Researcher: The target is a polyketide cyclase from Paracoccaceae: MRQRPHCNNHVTPDAKDAKMIALPPAIVTYFAATHDAARHSFDTCFAPSAVVQDEARTHRGLAEIKAWHIAANAPVSAVVPLALREKAGRSIVTAKVSGSFKGSPATLDFSFAMDAGLITELEIT

The starting antibody Fv, numbered sequentially along each chain, is: VH: QITLKESGPTLVKPTQTLTLTCTVSGFSLGDYFVHWIRQPPGKALEWLGVIYLAGRKEYNAAFMSRLTITKDNSKNQVVLTMNNMDPVDTATYYCARPGRGRFHLDYWGQGTLVTVSS VL: DIQMTQSPSSLSASVGDRVTITCKASQDIDDDLAWYQQKPGKAPKLLIYDASTRATGVPDRFSGSGYGTDFTFTISSLQPEDIATYFCQQTLEYPFTFGQGTKLEIK

Predicted starting complex, target first:
Amino acid sequence: MRQRPHCNNHVTPDAKDAKMIALPPAIVTYFAATHDAARHSFDTCFAPSAVVQDEARTHRGLAEIKAWHIAANAPVSAVVPLALREKAGRSIVTAKVSGSFKGSPATLDFSFAMDAGLITELEIT
Amino acid sequence: QITLKESGPTLVKPTQTLTLTCTVSGFSLGDYFVHWIRQPPGKALEWLGVIYLAGRKEYNAAFMSRLTITKDNSKNQVVLTMNNMDPVDTATYYCARPGRGRFHLDYWGQGTLVTVSS
Amino acid sequence: DIQMTQSPSSLSASVGDRVTITCKASQDIDDDLAWYQQKPGKAPKLLIYDASTRATGVPDRFSGSGYGTDFTFTISSLQPEDIATYFCQQTLEYPFTFGQGTKLEIK
């Protein structure tokens, strides 16, 4: 696991604290899209030529990205952001992903590149 | 096998423009970032810039006024262009690739020495 | 820019010796630090990333530690083939910056 924030011995409940993480608006829209069966909100948070890379597969442009997310999100019951880290020009969100898939729950890193407030690249590892 | 190879002129006159090509094999430029780094003789490595999956770039501010990085995924090529070369720009130039989701540089080209002199 | 300061700048040791090289960052970089080996006329080779993780195929005698600003690279038992210059690199923010290097020689 890539999560390393160990600077406080006095721990608060994770799920409630995760809701307090301030994320860029486009990233908030990305995570909220799980409630949008057709992913219409992706028109407002992704650049038209954006690229998503997940499980060694690359999805290019809004149509492919929407189809990918609908399929990939089907077994997911919850996504809880745990941390935001700015690194090398990217916003990296560590999130706990729960659902009916093998290996649930999983902690994944969502690495976003942004331009003009829109997601241009997303890499999930 | 993953390879990167730098090619271009080895001698450039002051004020001229340097163009170097990094030809890659064993991976797609649509799937991995590529960085450019240089090393002046006997000195530390200097990071020049990176080109991302969709072609977005980040440059070292010290060079950005004269530096351009481009790529052509179909040709497996990443191109470095540096304007107004000066003898202090004499260095070995490398292209390098990190792993997926990584920023440390796993794969490096062999490097090409570029000498800038009259 | 984040400055990386290595020490010592050069080091002479015997085969079998334990060798320690340090790297200090001008600001907190968590564990976003890599170590490279560079032999004369060759490109750098990645040895350690994320401060302490050994790259694939790198011998067990190479190790790294540290977090924040102070980092250590160790060769537990120096071998003749370890003659090289060793560099640290921070990978937290652009421009990525490298230490000046430590030139390691065998006595």
């Amino acid at each position: 696991m890539r999560q390393r924030p160990h600077c406080n011995n006095h721990v608060t409940p994770d799920a409630k604290d995760a809701k307090m993480i301030a994320l860029p608006p486009a990233i908030v829209t990305y995570f909220a899209a799980t409630h949008d069966a057709a992913r219409h909100s992706f028109d407002t948070c992704f650049a038209p030529s954006a690229v998503v890379q997940d499980e060694a597969r690359t999805h290019r442009g809004l149509a492919e990205i929407k189809a990918w997310h609908i399929a990939a999100n089907a077994p997911v019951s919850a996504v809880v952001p745990l941390a935001l880290r700015e690194k090398a020009g990217r916003s990296i969100v560590t999130a706990k992903v729960s659902g009916s898939f093998k290996g649930s729950p999983a902690t994944l890193d969502f690495s976003f590149a942004m331009d003009a407030g829109l997601i241009t690249e997303l890499e999930i590892t | 096998q993953i390879t990167l190879k730098e090619s271009g002129p080895t001698l450039v006159k002051p004020t001229q423009t340097l163009t170097l090509t990094c030809t890659v094999s064993g991976f797609s430029l649509g799937d991995y970032f590529v960085h450019w780094i240089r090393q002046p003789p006997g000195k530390a490595l200097e990071w020049l810039g990176v080109i991302y999956l969709a072609g977005r770039k980040e440059y070292n501010a010290a060079f950005m006024s004269r530096l351009t990085i481009t790529k052509d995924n179909s040709k497996n090529q990443v191109v470095l262009t540096m304007n107004n070369m000066d003898p202090v720009d004499t260095a070995t130039y490398y292209c390098a690739r990190p792993g997926r989701g990584r920023f440390h540089l796993d794969y490096w080209g062999q490097g090409t020495l570029v000498t800038v002199s009259s | 820019d984040i400055q990386m300061t290595q020490s010592p700048s050069s080091l002479s040791a015997s085969v079998g010796d334990r060798v320690t090289i340090t790297c200090k960052a001008s600001q907190d970089i968590d564990d976003d630090l890599a170590w490279y080996q560079q032999k004369p006329g060759k490109a750098p080779k990645l040895l350690i990333y994320d401060a302490s993780t050994r790259a694939t195929g790198v011998p067990d005698r190479f190790s790294g530690s540290g977090y924040g600003t102070d980092f250590t690279f160790t060769i537990s038992s120096l071998q003749p083939e370890d003659i090289a210059t060793y560099f640290c690199q921070q990978t937290l923010e652009y421009p990525f910056t490298f230490g000046q290097g430590t030139k390691l020689e065998i006595k």

Modeller: All structures and effects on binding here are computed, and none is measured.

Researcher: Describe the change in predicted affinity from VH Arg102Ser.

Modeller: Predicted affinity falls, so the starting design remains the baseline. This CDR-H3 arginine has no consistent target partner, and the serine variant cannot be placed reliably, so contacts do not explain the loss.

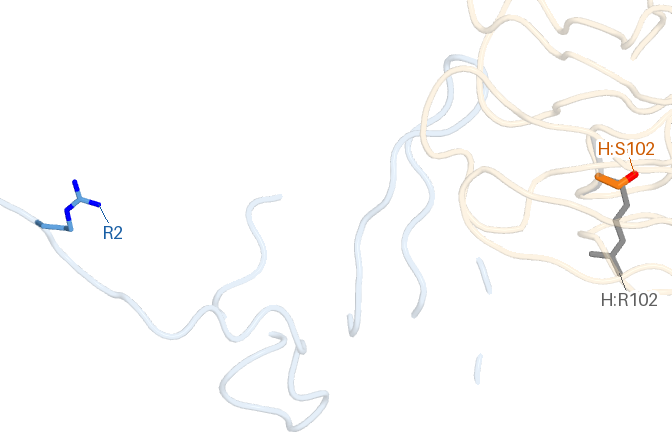
VH Arg102Ser with target Arg2, showing the old side chain in gray, the new in orange and the target in blue. In every panel, a dashed line is a polar contact in that particular model; a bond that most other predictions lack is treated as absent in the text.

Researcher: Say whether VH Leu53Arg raises predicted binding.

Modeller: It doesn't; it lowers it. In CDR-H2, the leucine rests against target Gln53 and Glu121, and its backbone hydrogen-bonds to that glutamate. The arginine variant's placement is uncertain, but a long, charged side chain may fit poorly despite the nearby acid.

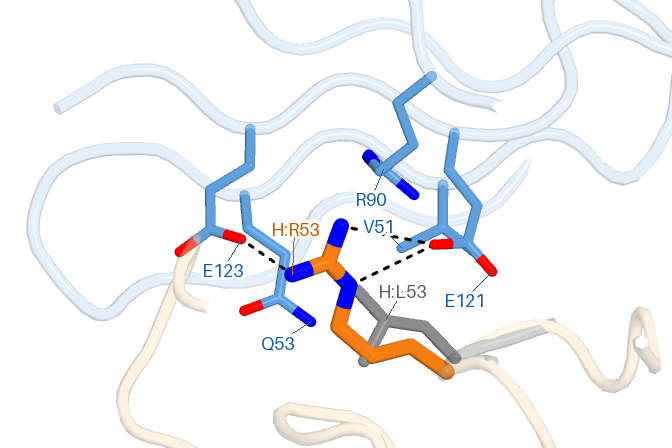
VH Leu53Arg with target Val51, Gln53 and Glu121.

Researcher: Can you tell me whether VH Arg100Lys improves or worsens modelled binding?

Modeller: Neither; it looks neutral, and arginine stays. This CDR-H3 arginine hydrogen-bonds to target Gln53 and forms a salt bridge with target Glu123. Lysine simply lies against both, suggesting that those polar bonds are dispensable.

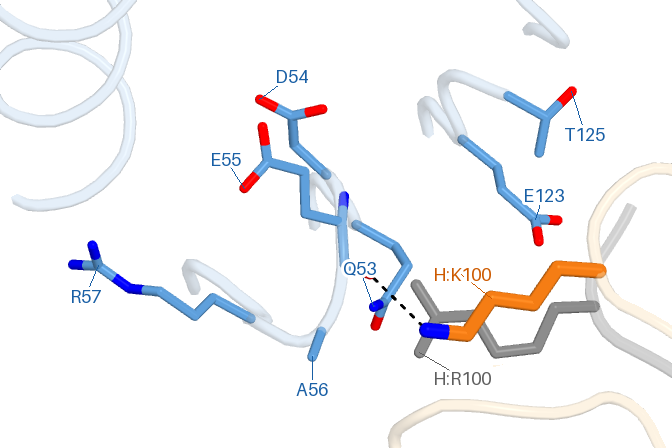
VH Arg100Lys with target Gln53 and Glu123.

Researcher: Identify the impact of VL Asp31Glu/Leu92Trp on binding strength.

Modeller: Predicted strength decreases, and neither is kept. VL Asp31 in CDR-L1 only grazes target Arg85, while VL Leu92 in CDR-L3 shares a backbone hydrogen bond with target Ala88. The variant gives no reliable complex, and neither replacement can be blamed alone.

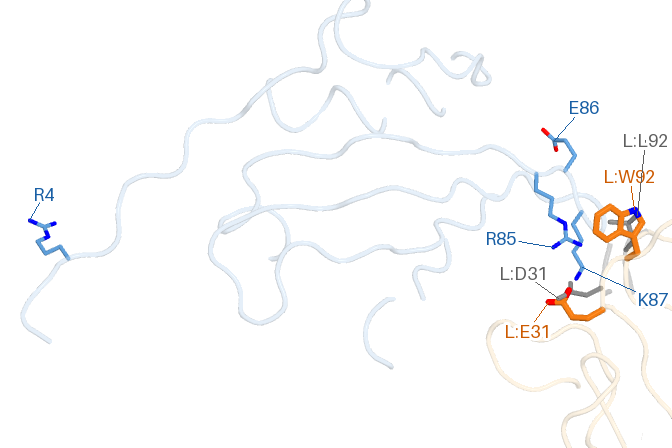
VL Asp31Glu/Leu92Trp with target Arg85, Glu86 and Lys87.

Researcher: How does predicted affinity change with VH Tyr52Ala?

Modeller: It rises, and this becomes the baseline. The CDR-H2 tyrosine hydrogen-bonds to the backbone of target Ala88 and leans on target Glu121, which alanine hardly reaches. VL Leu92 gains contact with target Lys87, and VH Leu53 shifts its packing from target Glu121 to Glu123. VH Phe33 loses its packing against target Arg90, and VH Arg100 its salt bridge. Removing the ring may let the loops settle better.

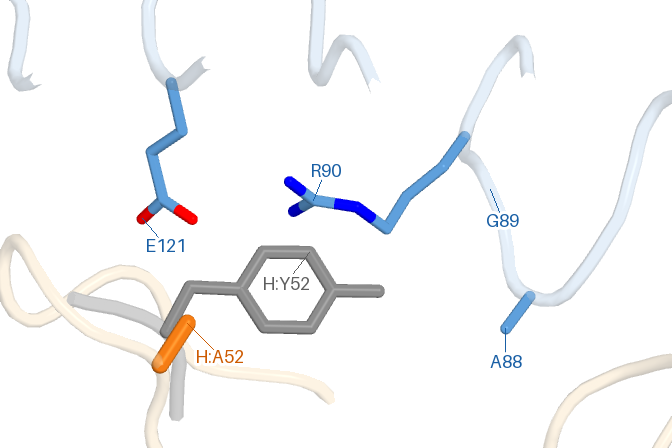
VH Tyr52Ala with target Ala88, Arg90 and Glu121.

Researcher: Does VH Leu53Val raise computed binding?

Modeller: No, it lowers it, so leucine stays. Leucine touches target Gln53 and Glu123, whereas the shorter valine reaches only the glutamine. VH Ala54 also loses its backbone hydrogen bond to target Glu121, although VH Gly101 gains one to target Glu123. In this setting, the exchange seems unfavorable.

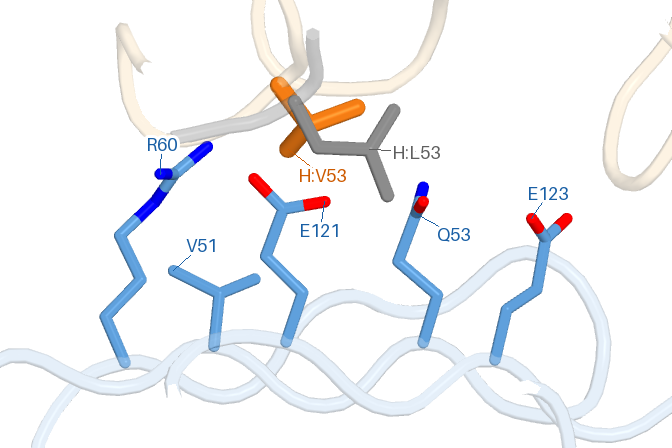
VH Leu53Val with target Gln53, Glu121 and Glu123.

Researcher: Does VL Thr91Asp improve or worsen predicted binding?

Modeller: It improves it and joins the baseline. This CDR-L3 threonine only brushes target Lys87, while aspartate forms a salt bridge with it. That lysine already pairs with VL Asp32, and a second carboxylate probably complements its charge further.

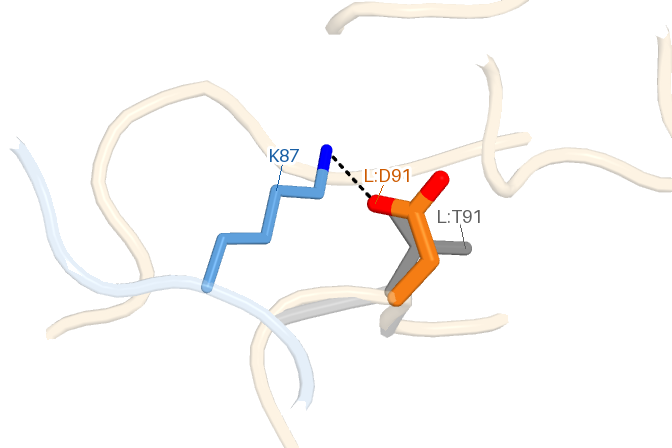
VL Thr91Asp with target Lys87.

Researcher: Identify the impact of VH Phe33Arg.

Modeller: Predicted binding strength increases, and arginine is carried forward. In the baseline, this CDR-H1 phenylalanine skims target Arg90, Glu121 and Glu123. Arginine makes a salt bridge with target Glu123, though it also approaches the positive target Arg90. A polar side chain may suit this charged patch better than a nonpolar ring.

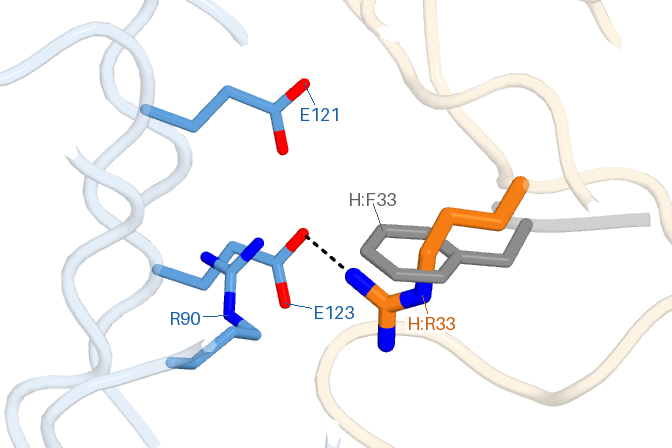
VH Phe33Arg with target Arg90, Glu121 and Glu123.

Researcher: Describe what VH Arg33Tyr does to affinity.

Modeller: Predicted affinity holds steady, so arginine remains. Tyrosine trades the salt bridge for hydrogen bonds to target Arg90 and Glu121. VH Leu53 gains packing against that glutamate as VH Ala54 loses its hold on it, and VH Phe103 leaves target Ile92. The tie suggests that polar bonding matters more here than positive charge.

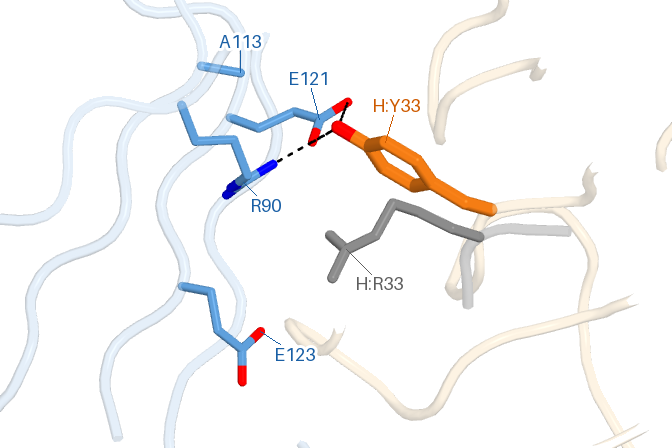
VH Arg33Tyr with target Arg90, Glu121 and Glu123.

Researcher: Say whether VH Arg56Leu raises binding.

Modeller: It doesn't; predicted binding is flat, and the baseline stands. The CDR-H2 arginine only skirts target Ala113, Met114 and Thr120. Leucine meets target Asp115, while VH Leu53 moves its packing from target Gln53 to Glu121. A hydrocarbon beside an aspartate probably offers little.

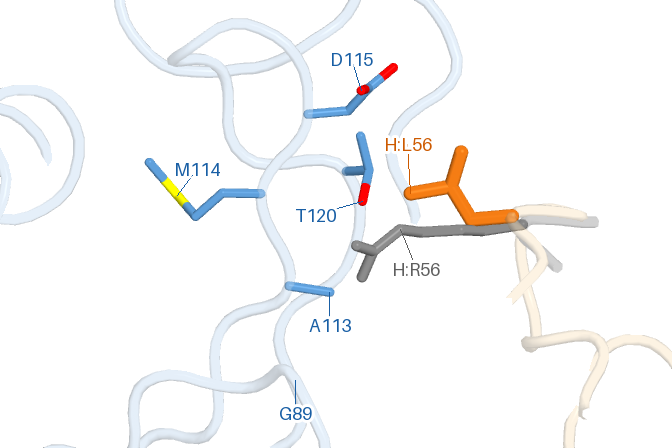
VH Arg56Leu with target Ala113, Met114, Asp115 and Thr120.

Researcher: Can you tell me whether VH Ala54His improves or worsens expected binding?

Modeller: It worsens it, so alanine stays. This CDR-H2 alanine nestles against target Val51 and Glu121. Histidine keeps the backbone bond to the glutamate but leaves the valine, contacting target Thr120 and hydrogen-bonding to target Ser49. The new bonds may not repay the cost of accommodating a larger, polar ring.

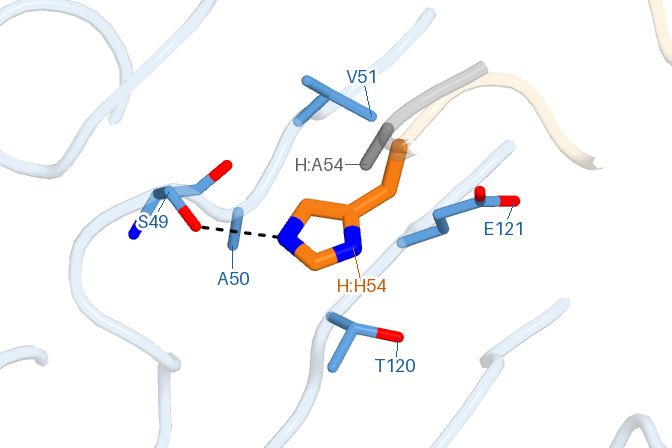
VH Ala54His with target Ser49, Val51, Thr120 and Glu121.

Researcher: What is the impact of VL Leu92Tyr?

Modeller: Predicted binding strength decreases sharply, and leucine is retained. The backbone bond with target Ala88 survives, but packing against target Lys87 disappears. An aromatic ring may fit poorly here, consistent with the tryptophan trial, although that includes a second replacement.

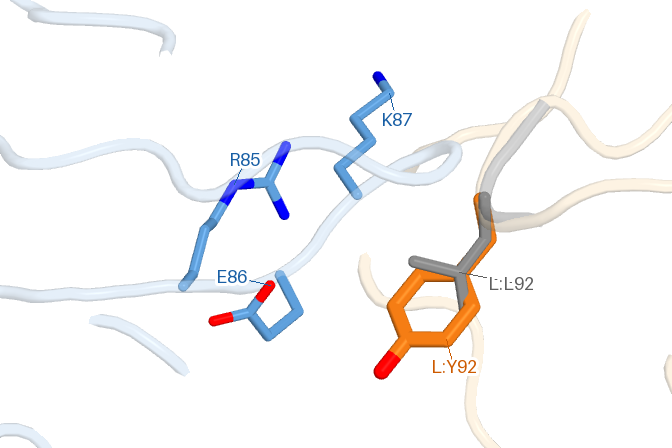
VL Leu92Tyr with target Arg85, Glu86 and Lys87.

Researcher: Describe the change in affinity from VL Asp50Gly.

Modeller: Computed affinity holds steady, leaving the baseline unchanged. This CDR-L2 aspartate has only a glancing contact with target Lys87, and glycine has no lasting one. Unlike VL Asp91, this acid seems too peripheral to contribute much.

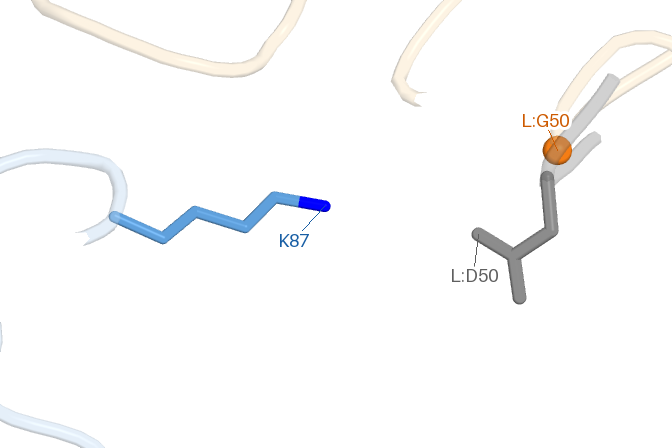
VL Asp50Gly with target Lys87.

Researcher: Does VH Gly30Glu raise binding?

Modeller: No, modelled binding is about level, and glycine stays. The CDR-H1 backbone here already hydrogen-bonds to target Arg60, and glutamate adds packing and a salt bridge to it. The cost of ordering and partly dehydrating a flexible, charged side chain may cancel the gain.

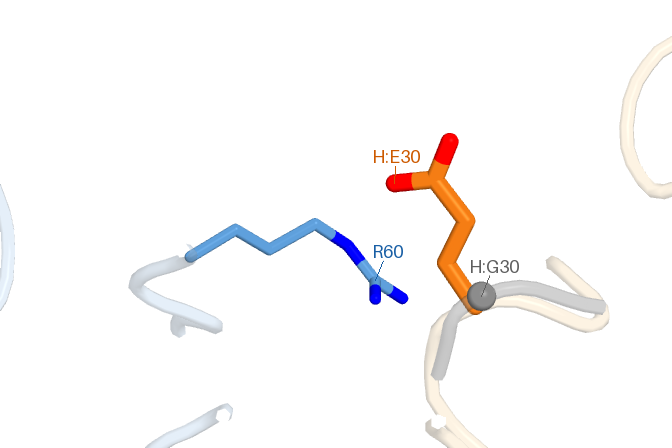
VH Gly30Glu with target Arg60.

Researcher: Does VH Gly30Ser/Leu53Asn improve or worsen predicted binding?

Modeller: It worsens it greatly, so both are dropped. Serine lacks glycine's backbone bond to target Arg60. Asparagine hydrogen-bonds to target Gln53, but gives up leucine's packing against target Val51 and Gln53 and its backbone bond to target Glu121. Either set of losses could matter, and the trial cannot separate them.

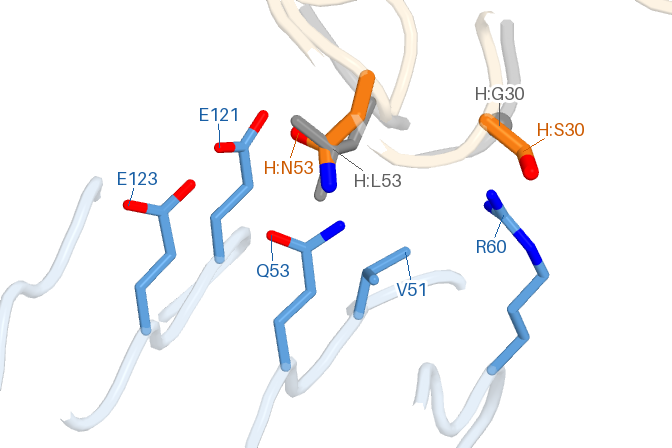
VH Gly30Ser/Leu53Asn with target Val51, Gln53, Arg60 and Glu121.

Researcher: Identify the impact of VH Leu53Val/Arg56Lys.

Modeller: Predicted binding strength increases, and both enter the baseline. Valine leaves target Gln53 but keeps the contact with target Val51 and the backbone bond to target Glu121. Where arginine scarcely engages, lysine hydrogen-bonds to the backbone of target Met114 and lies against target Asp115. Meanwhile, VH Arg33 loses its salt bridge, and VH Arg100 its packing against target Gln53. Valine alone is unfavorable on an earlier baseline, but lysine is never tried alone, so the credit belongs to the pair.

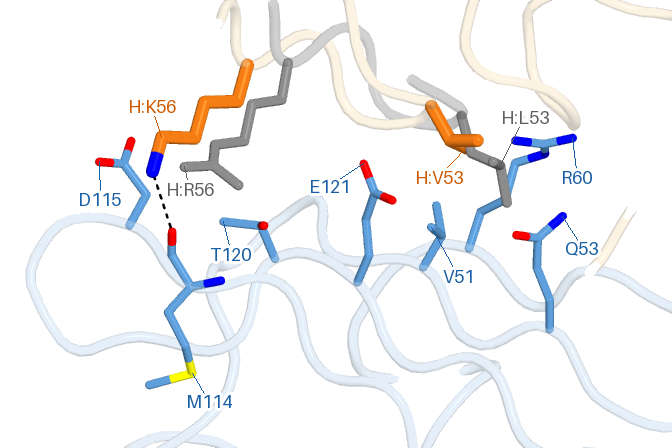
VH Leu53Val/Arg56Lys with target Val51, Met114, Asp115 and Glu121.

Researcher: Which design is best overall?

Modeller: The one carrying VH Phe33Arg/Tyr52Ala/Leu53Val/Arg56Lys and VL Thr91Asp. It has a confidently modelled interface and is predicted to bind far better than the start: VH: QITLKESGPTLVKPTQTLTLTCTVSGFSLGDYRVHWIRQPPGKALEWLGVIAVAGKKEYNAAFMSRLTITKDNSKNQVVLTMNNMDPVDTATYYCARPGRGRFHLDYWGQGTLVTVSS VL: DIQMTQSPSSLSASVGDRVTITCKASQDIDDDLAWYQQKPGKAPKLLIYDASTRATGVPDRFSGSGYGTDFTFTISSLQPEDIATYFCQQDLEYPFTFGQGTKLEIK

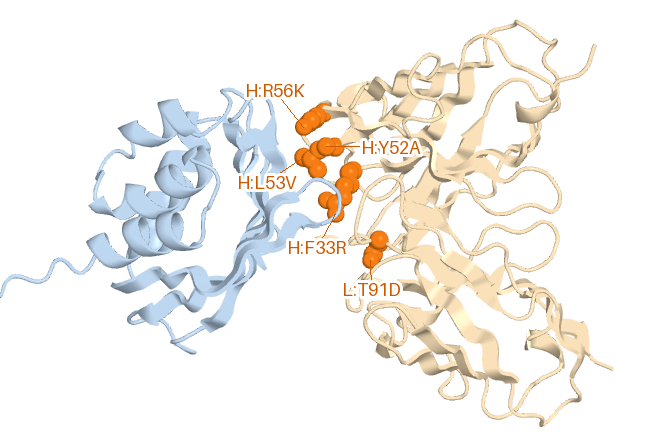
The whole final complex, with the target pale blue, the binder pale orange and side chains that differ from the start as orange spheres.

Researcher: What does this target want from a binder?

Modeller: The predictions favor acids at VL 30, 32 and 91, facing the basic patch of target Arg85 and Lys87. Beside them, VL Leu92, Tyr94 and Phe96 and VH Phe103 surround target Lys87 and Ala88 with nonpolar surface.

Along the target's strands, backbone hydrogen bonds carry much of the interface: VH Gly30 to target Arg60, VH Asp31 to target Gln53, VH Val53 and Ala54 to target Glu121, and VH Gly101 to target Glu123. The favored side chains are small at VH 52 and 54, capable of polar bonding at VH 33, and aliphatic at VH 53, where valine does well alongside VH Lys56.

The predictions argue against arginine at VH 53, histidine at VH 54, serine at VH 102, the VH Ser30 and Asn53 pair, and tyrosine or perhaps any large ring at VL 92. An added hydrogen bond or salt bridge does not by itself ensure stronger predicted binding.